# Antibody substitutions against an Erysipelothrix helix-turn-helix regulator

A histidine near the end of a helix marks this site on the target, a helix-turn-helix transcriptional regulator from Erysipelothrix. In the starting design, an antibody Fv, both the heavy chain (HC) and the light chain (LC) reach toward it. Every structure and binding outcome here is computed, and none is measured.

Target sequence: MEEHLTIKQMRHIKGLSQESAAKSVGLSREHLGRIEKDPEQLRKVKIDTILNLVNHYGFSIGDVYFFKQ

Starting design: VH: EVKLVESGGGLVQPGGSLKLSCATSGFTFSSDNMYWVRQNSEKRLEWVAFITYDGDNIFYADIVKGRFTISRDNAKNTLYLQMSRLKSEDTAMYYCTRLNVGHIVGGIPYGIRVDWGQGTLVTVSA VL: DIQMTQTTSSLSASLGDRVTISCRASQDINDDLNWYQQKPDGTVKLLIFYADDLKSGVPSRFSGSGSGTDYSLTISNLEQEDIATYFCQQINSHPFTFGGGTKLEIL

The two are predicted to dock like this:
């Protein structure tokens, strides 16, 4: 695994709309949009929700780029 | 060096069928999502269909659902569009497009991968 | 689907002019916007990606701006080769949809 992917990049690789992806894990479309836009919003999301989203996209948590300071 | 070459267009009567092909080279085709995009006589661009790199997700514009089938053969680096029950409003230049926008973030996103073929003309008239 | 609107379908300008072409999205697309140039022969070329990033090899007289739902392409110091139709495309959410295009003519 030489690369990490943002949540947004994972969604695009799988060809999904924001609405369909958000629905699959019980998020609003607006909430997923905030998560994709701002890494600080991603860090506020429960780990189970992130795991469900990443698994829905067919990736593992180890593939995720978490933007930190 | 990236090449996308569409073929298979032509003149057909309403209700007819055509199969478009897009032969690709110069990139790893099996890693890229692909679109068919058409441009009508009024010069409007509209997406027609797209297929993910692995073929697992396929989507169609509402106006072509049930009539068109997108497919890919990753071993042959070729994208296809099977068109059936053609209507006059399907008359357009059909472009094969490479469009990937998700890249590694560890810095600035690089290599947004956008390439267009030359197009193949489909004319549907009696 | 996200609707993309270019309200100006055509415009005319003189060599050396500065023009601005607008594009509006039906929802926030988070700067995920491409601009394309289509020459009269039909060839399509990417100019700007992610709203304001200039594609390598594109002249610096092209620039992009905007955020949220409102975006613009600016062409400074117009040259004869800039005769083309310009399209925006959102790349935020599949399916990626296009604006209706703006045809630029140089007088």
């Amino acid at each position: 695994m030489e690369e990490h992917l943002t949540i947004k990049q994972m969604r695009h690789i799988k060809g999904l709309s924001q609405e369909s992806a958000a629905k699959s894990v019980g998020l609003s479309r607006e909430h997923l949009g905030r998560i994709e836009k701002d890494p600080e919003q991603l860090r506020k999301v429960k780990i189970d929700t992130i795991l469900n989203l990443v698994n829905h996209y067919g990736f593992s948590i180890g593939d995720v780029y978490f933007f930190k300071q | 060096e990236v090449k996308l070459v569409e073929s298979g267009g032509g003149l057909v009567q309403p209700g007819g069928s055509l199969k478009l092909s897009c032969a690709t080279s110069g990139f790893t085709f099996s890693s890229d999502n692909m679109y068919w995009v058409r441009q009508n006589s009024e010069k409007r661009l509209e997406w027609v269909a797209f297929i993910t790199y692995d073929g697992d997700n396929i989507f169609y514009a509402d106006i072509v659902k049930g009539r068109f089938t997108i497919s890919r053969d990753n071993a042959k680096n070729t994208l296809y569009l099977q068109m059936s029950r053609l209507k006059s409003e399907d008359t357009a230049m059909y472009y094969c497009t490479r469009l990937n926008v998700g890249h590694i973030v560890g810095g600035i996103p690089y290599g947004i991968r956008v390439d267009w073929g030359q197009g193949t003309l489909v004319t549907v008239s009696a | 689907d996200i609707q993309m609107t270019q309200t100006t379908s055509s415009l005319s300008a003189s060599l050396g002019d500065r023009v601005t072409i607008s594009c509006r999205a039906s929802q926030d697309i988070n700067d995920d916007l491409n601009w394309y140039q289509q020459k009269p022969d039909g060839t399509v070329k990417l100019l700007i990606f992610y709203a304001d990033d200039l594609k390598s090899g594109v002249p610096s007289r092209f620039s992009g701006s905007g955020s949220g739902t409102d975006y613009s392409l600016t062409i400074s110091n117009l040259e004869q080769e800039d005769i083309a139709t310009y399209f925006c495309q959102q790349i935020n959410s599949h399916p990626f949809t296009f604006g209706g295009g703006t045809k630029l003519e140089i007088l």

Numbering is sequential along each chain. Binder residues carry HC or LC, and unprefixed residues belong to the target, including that histidine, H12. Each round modifies the parent, the best design so far.

## Round 1: LC N92H and LC S93Q

Q: Is the variant with LC N92H and LC S93Q predicted to bind worse than the parent?

A: Yes, worse. In the parent's CDR-L3, the LC N92 backbone hydrogen-bonds to R11 and H12, while LC S93 hydrogen-bonds to the backbone of Q18. Both replacements are larger and may crowd this region, but the variant cannot be placed reliably, so its contacts are unknown.

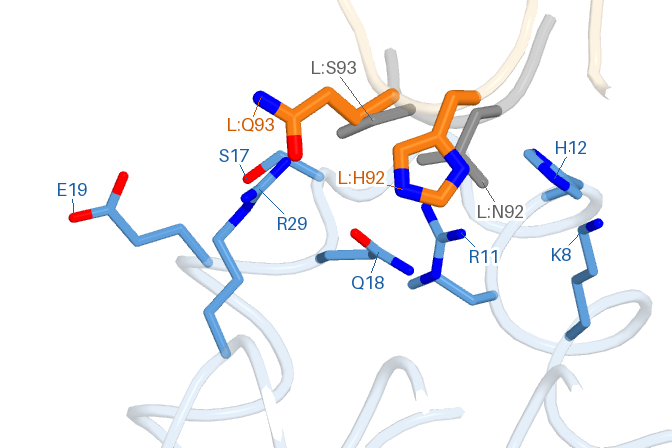
LC N92H and LC S93Q laid onto the parent's pose near R11, H12 and Q18, with old side chains gray, new ones orange and target residues blue. Throughout, dashed lines are the polar contacts of just the one model drawn; a bond that most other predictions lack is treated as absent in the text.

## Round 2: HC G106D

Q: If the parent acquires HC G106D, which way does predicted binding move?

A: Upward, by a large margin. The CDR-H3 glycine only grazes Y65. Aspartate rests against M1, pairs backbone to backbone with E2, and hydrogen-bonds to that backbone through its side chain. HC I104 gains a backbone pairing with H4, and HC V101 gains contact with Q9 and I13, although LC S93 and LC H94 give up some contacts.

The likely benefit is that CDR-H3 now holds the target's N-terminal segment. Backbone NH groups suit a carboxylate, even in an acidic stretch. This variant becomes the parent.

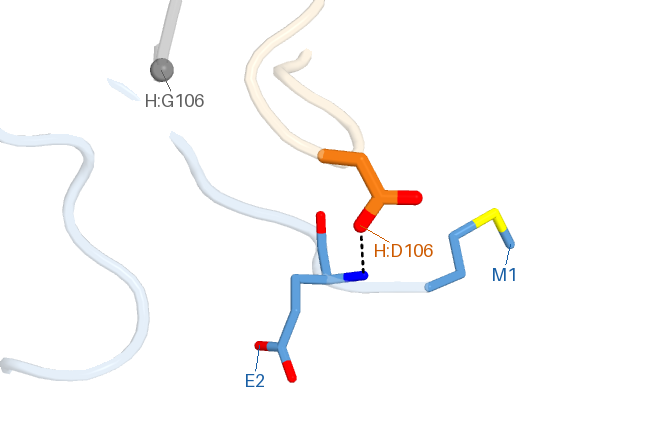
HC G106D beside M1 and E2, with the old binder laid onto the new pose.

## Round 3: HC T52D and HC L99F

Q: True or false: HC T52D with HC L99F boosts predicted affinity.

A: False; it goes down. HC T52 in CDR-H2 lies against K14. Aspartate forms a salt bridge there, but neighboring HC Y53 loses its hydrogen bond to the same lysine, so the bridge may simply displace a useful interaction. LC D32 gains contact with H12. HC position 99 in CDR-H3 makes no lasting target contact as either residue, though an indirect effect is possible.

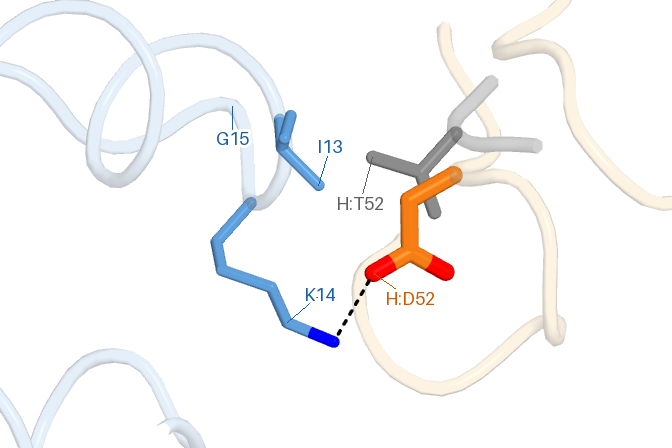
HC T52D beside I13, K14 and G15.

## Round 4: HC F50L and LC I91F

Q: Does the model expect the HC F50L, LC I91F variant to bind worse than the parent?

A: No, better. HC position 50 in CDR-H2 touches G15 both before and after, and LC position 91 in CDR-L3 likewise stays against H12. An aromatic ring may cover the histidine better, or leucine may fit more comfortably against the glycine. The unchanged partners do not reveal which matters. Both substitutions carry forward into the new parent.

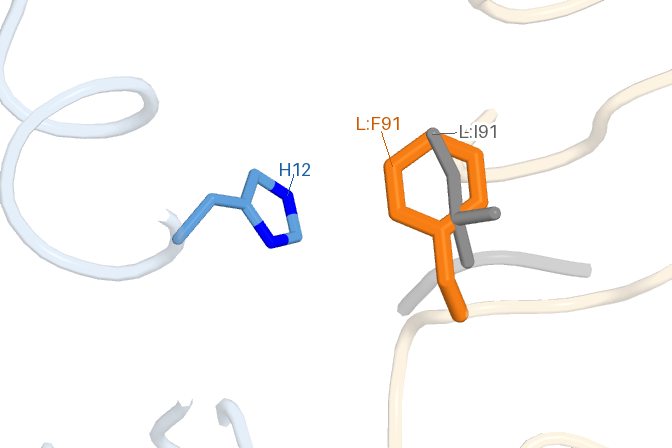
LC I91F beside H12.

## Round 5: LC H94G

Q: Suppose the parent takes on LC H94G. Where does modelled binding go?

A: Sharply downward. In the current parent, this CDR-L3 histidine hydrogen-bonds to the G15 backbone and engages S17 through both backbone and side chain. The glycine variant has no dependable pose. Removing the side chain probably sacrifices a polar anchor on the loop after the helix, and may also loosen CDR-L3.

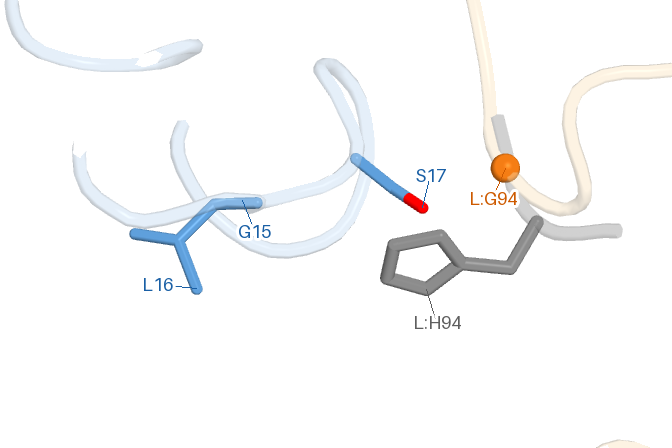
LC H94G laid onto the parent's pose near G15, L16 and S17.

## Round 6: HC Y53N and LC N92D

Q: True or false: HC Y53N plus LC N92D raises computed affinity.

A: False; it falls steeply. HC Y53 in CDR-H2 covers I13 and hydrogen-bonds to K14, whereas the shorter asparagine only brushes I13. LC N92 now lies against Q18, with backbone and side-chain hydrogen bonds to it, and aspartate trades these for a salt bridge with R29. HC H103 also loses its packing on E3, while HC I104 gains some on H4. Either substitution could account for the drop.

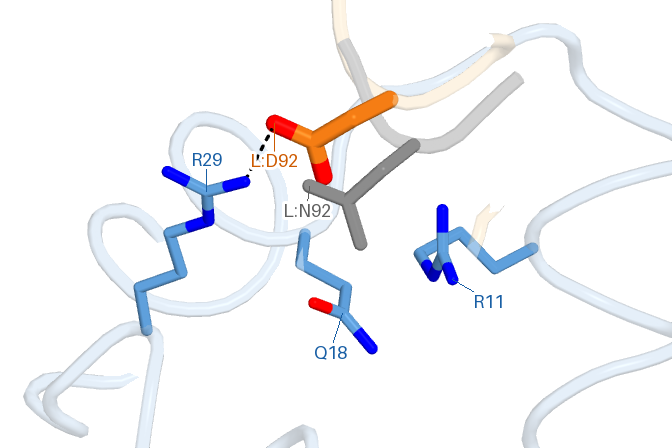
LC N92D near R11, Q18 and R29.

## Round 7: HC H103R and LC N92D

Q: Is predicted binding worse with HC H103R and LC N92D than without them?

A: Yes, worse. In CDR-H3, arginine replaces the histidine's hydrogen bond and packing at E3 with a salt bridge. LC D92 bridges to R29 and keeps its packing and backbone pairing with Q18, but lacks the side-chain hydrogen bond. Added charge pairing does not guarantee a gain, perhaps because charged groups are costly to pull out of water.

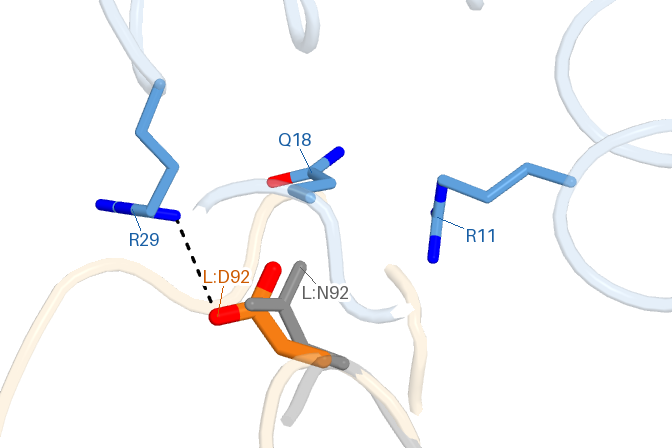
LC N92D with R11, Q18 and R29.

## Round 8: HC N33T

Q: In which direction would HC N33T move the parent's predicted binding?

A: Downward, and a long way. HC N33 in CDR-H1 hydrogen-bonds to the backbone of H12 and I13, at the helix end, where an amide can satisfy exposed carbonyls. Threonine hardly reaches I13, and its short, branched side chain seems unable to do that job. Farther off, HC H103 loses its hydrogen bond to E3 and HC D106 its contact with M1.

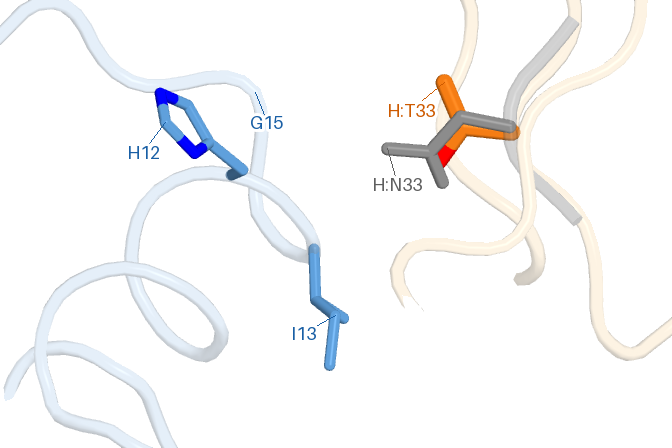
HC N33T beside H12, I13 and G15.

## Round 9: HC T52D and LC N92D

Q: True or false: combining HC T52D and LC N92D strengthens modelled binding.

A: False; it is far weaker. The substitutions replace neutral residues that contact K14 and Q18. Each aspartate has formed a salt bridge in another variant, yet together they yield no trustworthy pose, so no contacts are available to explain the size of the loss.

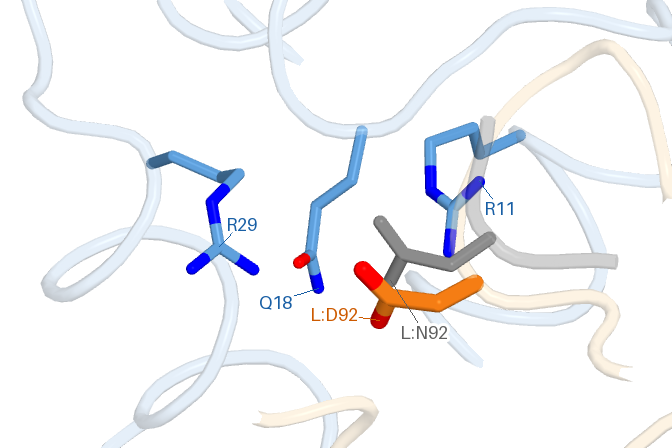
LC N92D laid onto the parent's pose near R11, Q18 and R29.

## Round 10: HC H103R

Q: Is HC H103R on its own expected to bind worse than the parent?

A: No, they are comparable. Arginine again forms a salt bridge with E3 in place of the histidine's hydrogen bond and packing, apparently an even exchange. This points to LC N92D as the likelier cause of the decline in round 7. The parent keeps its histidine.

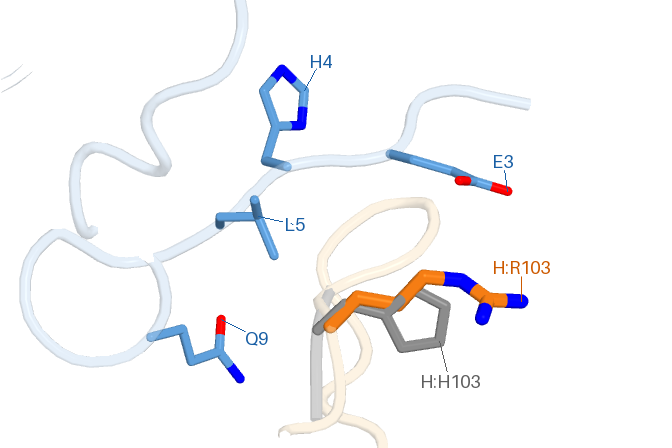
HC H103R near E3, H4, L5 and Q9.

## Round 11: HC N33T and HC V105Y

Q: If the parent acquires HC N33T and HC V105Y, what happens to computed binding?

A: It drops a great deal. The substitutions remove the amide at the helix end and put a bulky ring where HC V105 in CDR-H3 meets M1. The model finds no convincing placement. HC N33T alone already causes a large loss, so this says little about the tyrosine.

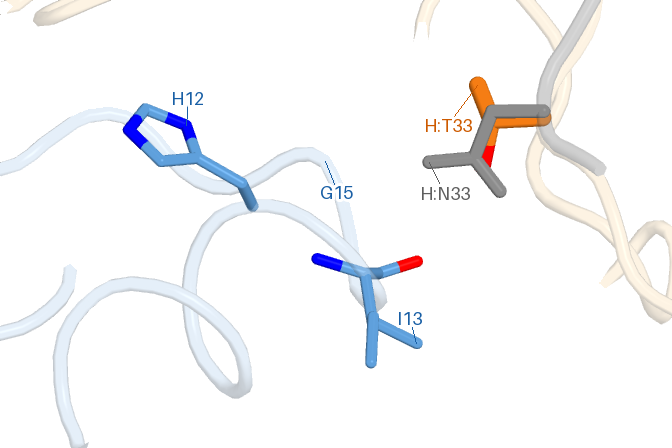
HC N33T laid onto the parent's pose near H12, I13 and G15.

## Round 12: LC N92D

Q: True or false: LC N92D alone improves predicted affinity.

A: False; it declines. Aspartate gains the R29 salt bridge and loses the asparagine's contacts with Q18. The side chains are nearly the same size, but an amide can donate hydrogen bonds and a carboxylate cannot. Engaging Q18 with a neutral amide appears to be worth more than pairing with R29.

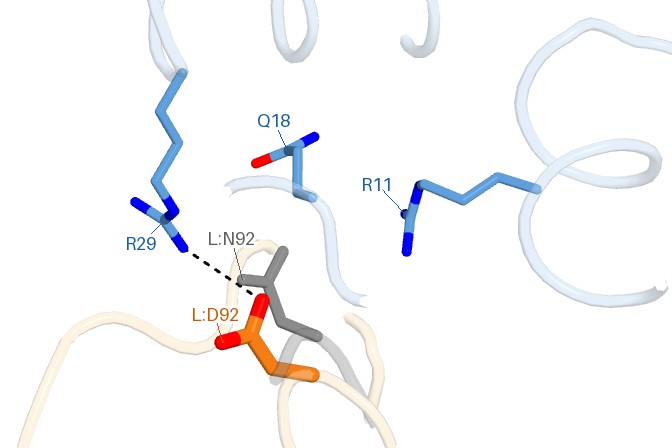
LC N92D beside R11, Q18 and R29.

## Round 13: HC V105K and LC S93P

Q: Is the HC V105K, LC S93P variant a worse binder than the parent in the model?

A: Yes, worse. Lysine lies against E3, with no salt bridge, where valine touched M1. Proline contacts G15, L16 and S17, where serine only skimmed S17 and Q18. Meanwhile, HC H103 loses its hydrogen bond to E3 and LC N92 its backbone pairing with Q18. Each substitution may disturb a nearby residue, but their effects cannot be separated.

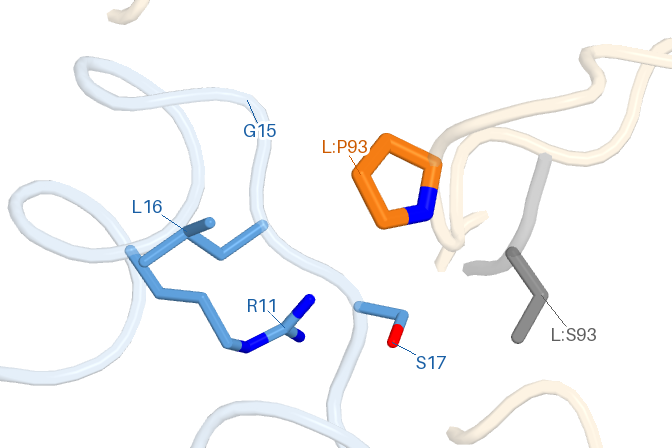
LC S93P near R11, G15, L16 and S17, with the old binder laid onto the new pose.

## Round 14: HC D54Y and LC Y50R

Q: Give the parent HC D54Y and LC Y50R. Which way does predicted binding shift?

A: Steeply downward. HC D54 in CDR-H2 has only marginal contact with K14, while LC Y50 in CDR-L2 rests on K8 and H12. No reliable pose emerges for the variant. Replacing that ring with a positive charge near K8 is a plausible cause, though losing the acid near K14 could also contribute.

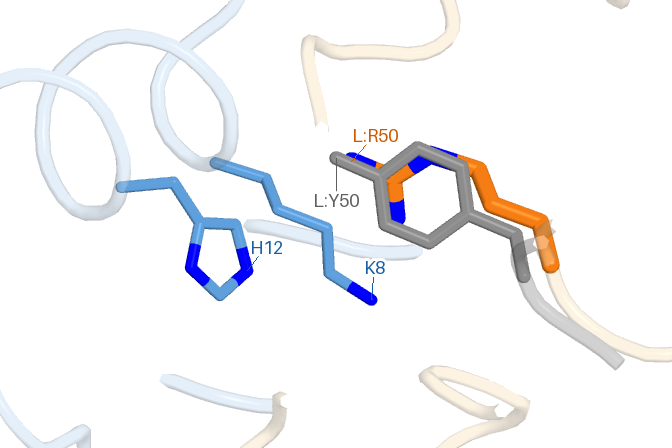
LC Y50R laid onto the parent's pose near K8 and H12.

## Round 15: LC N92Y

Q: True or false: LC N92Y increases modelled affinity.

A: False; it decreases greatly. Tyrosine still touches and hydrogen-bonds to Q18, and adds hydrogen bonds to R29 and R11, but the backbone pairing with Q18 disappears. In CDR-L1, LC N30 leaves Q18 for the G33 backbone and LC D28 loses its bond to R29. The HC H103 bond to E3 goes too. The large ring seems to make its contacts at the expense of the surrounding fit.

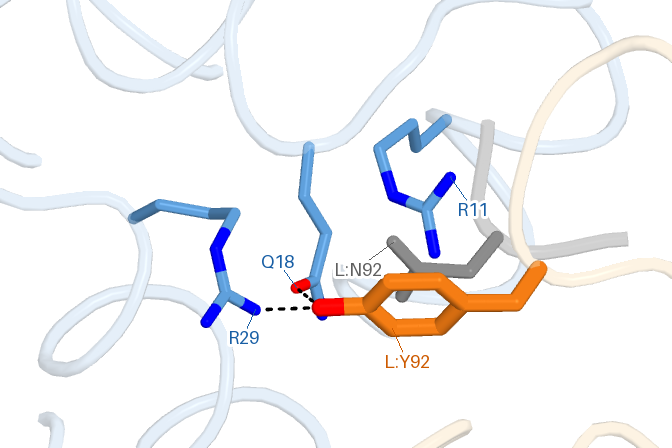
LC N92Y near R11, Q18 and R29.

## Round 16: HC V105Y and LC N92D

Q: Is the variant carrying HC V105Y and LC N92D predicted to bind worse than the parent?

A: Yes, far worse. The pose shifts, and HC Y105 has no stable contact to replace valine's with M1. LC D92 leaves Q18, bridges to K8 and bonds through its backbone to R11 and H12, but sits near the like-charged E36. Other light-chain contacts form, including a bridge from LC D28 to K37, while HC I104 loses H4 and HC V101 loses I13. The loss exceeds that of LC N92D alone, suggesting that the tyrosine weakens the hold of CDR-H3.

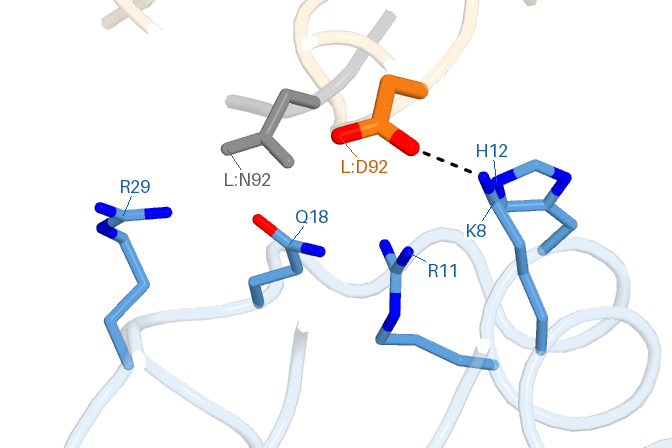
LC N92D near K8, R11, H12, Q18 and R29.

## What this target wants

The best design comes from round 4 and carries HC F50L, HC G106D and LC I91F. Its predicted binding is far better than the start's, with moderate confidence in the interface.

Final design: VH: EVKLVESGGGLVQPGGSLKLSCATSGFTFSSDNMYWVRQNSEKRLEWVALITYDGDNIFYADIVKGRFTISRDNAKNTLYLQMSRLKSEDTAMYYCTRLNVGHIVDGIPYGIRVDWGQGTLVTVSA VL: DIQMTQTTSSLSASLGDRVTISCRASQDINDDLNWYQQKPDGTVKLLIFYADDLKSGVPSRFSGSGSGTDYSLTISNLEQEDIATYFCQQFNSHPFTFGGGTKLEIL

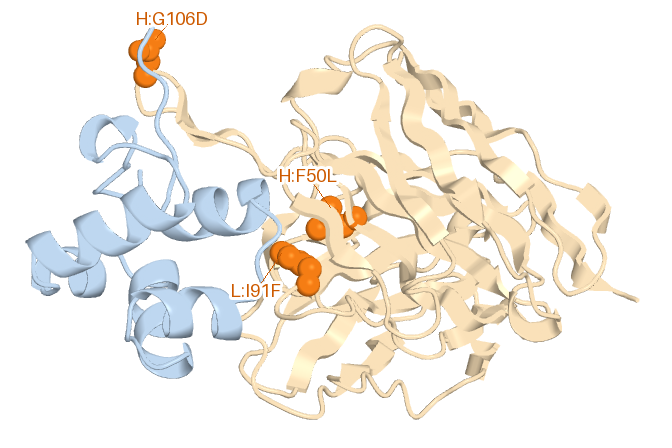
The final complex, with the target pale blue, the binder pale orange and side chains that differ from the start as orange spheres.

The predictions favor surrounding H12 with aromatic and nonpolar side chains, here LC Y50, LC F91 and HC V101, with HC L50 against G15 and HC Y53 over I13 and K14. These assignments rest on contacts and paired substitutions. In the model, LC D31 and LC D32 also supply acids for K37, K8 and R11.

Single substitutions give firmer support to the polar anchors: the HC N33 amide at the helix end, the LC H94 histidine at G15 and S17, the small neutral LC N92 at Q18, and HC D106 on the N-terminal backbone. Beside that aspartate, HC I104 pairs with H4 and compact HC V105 meets M1, while HC position 103 accepts histidine or arginine at E3.

The predictions argue against trimming these anchors, putting bulk or negative charge at LC position 92, and giving up an established hydrogen-bond network for a new salt bridge.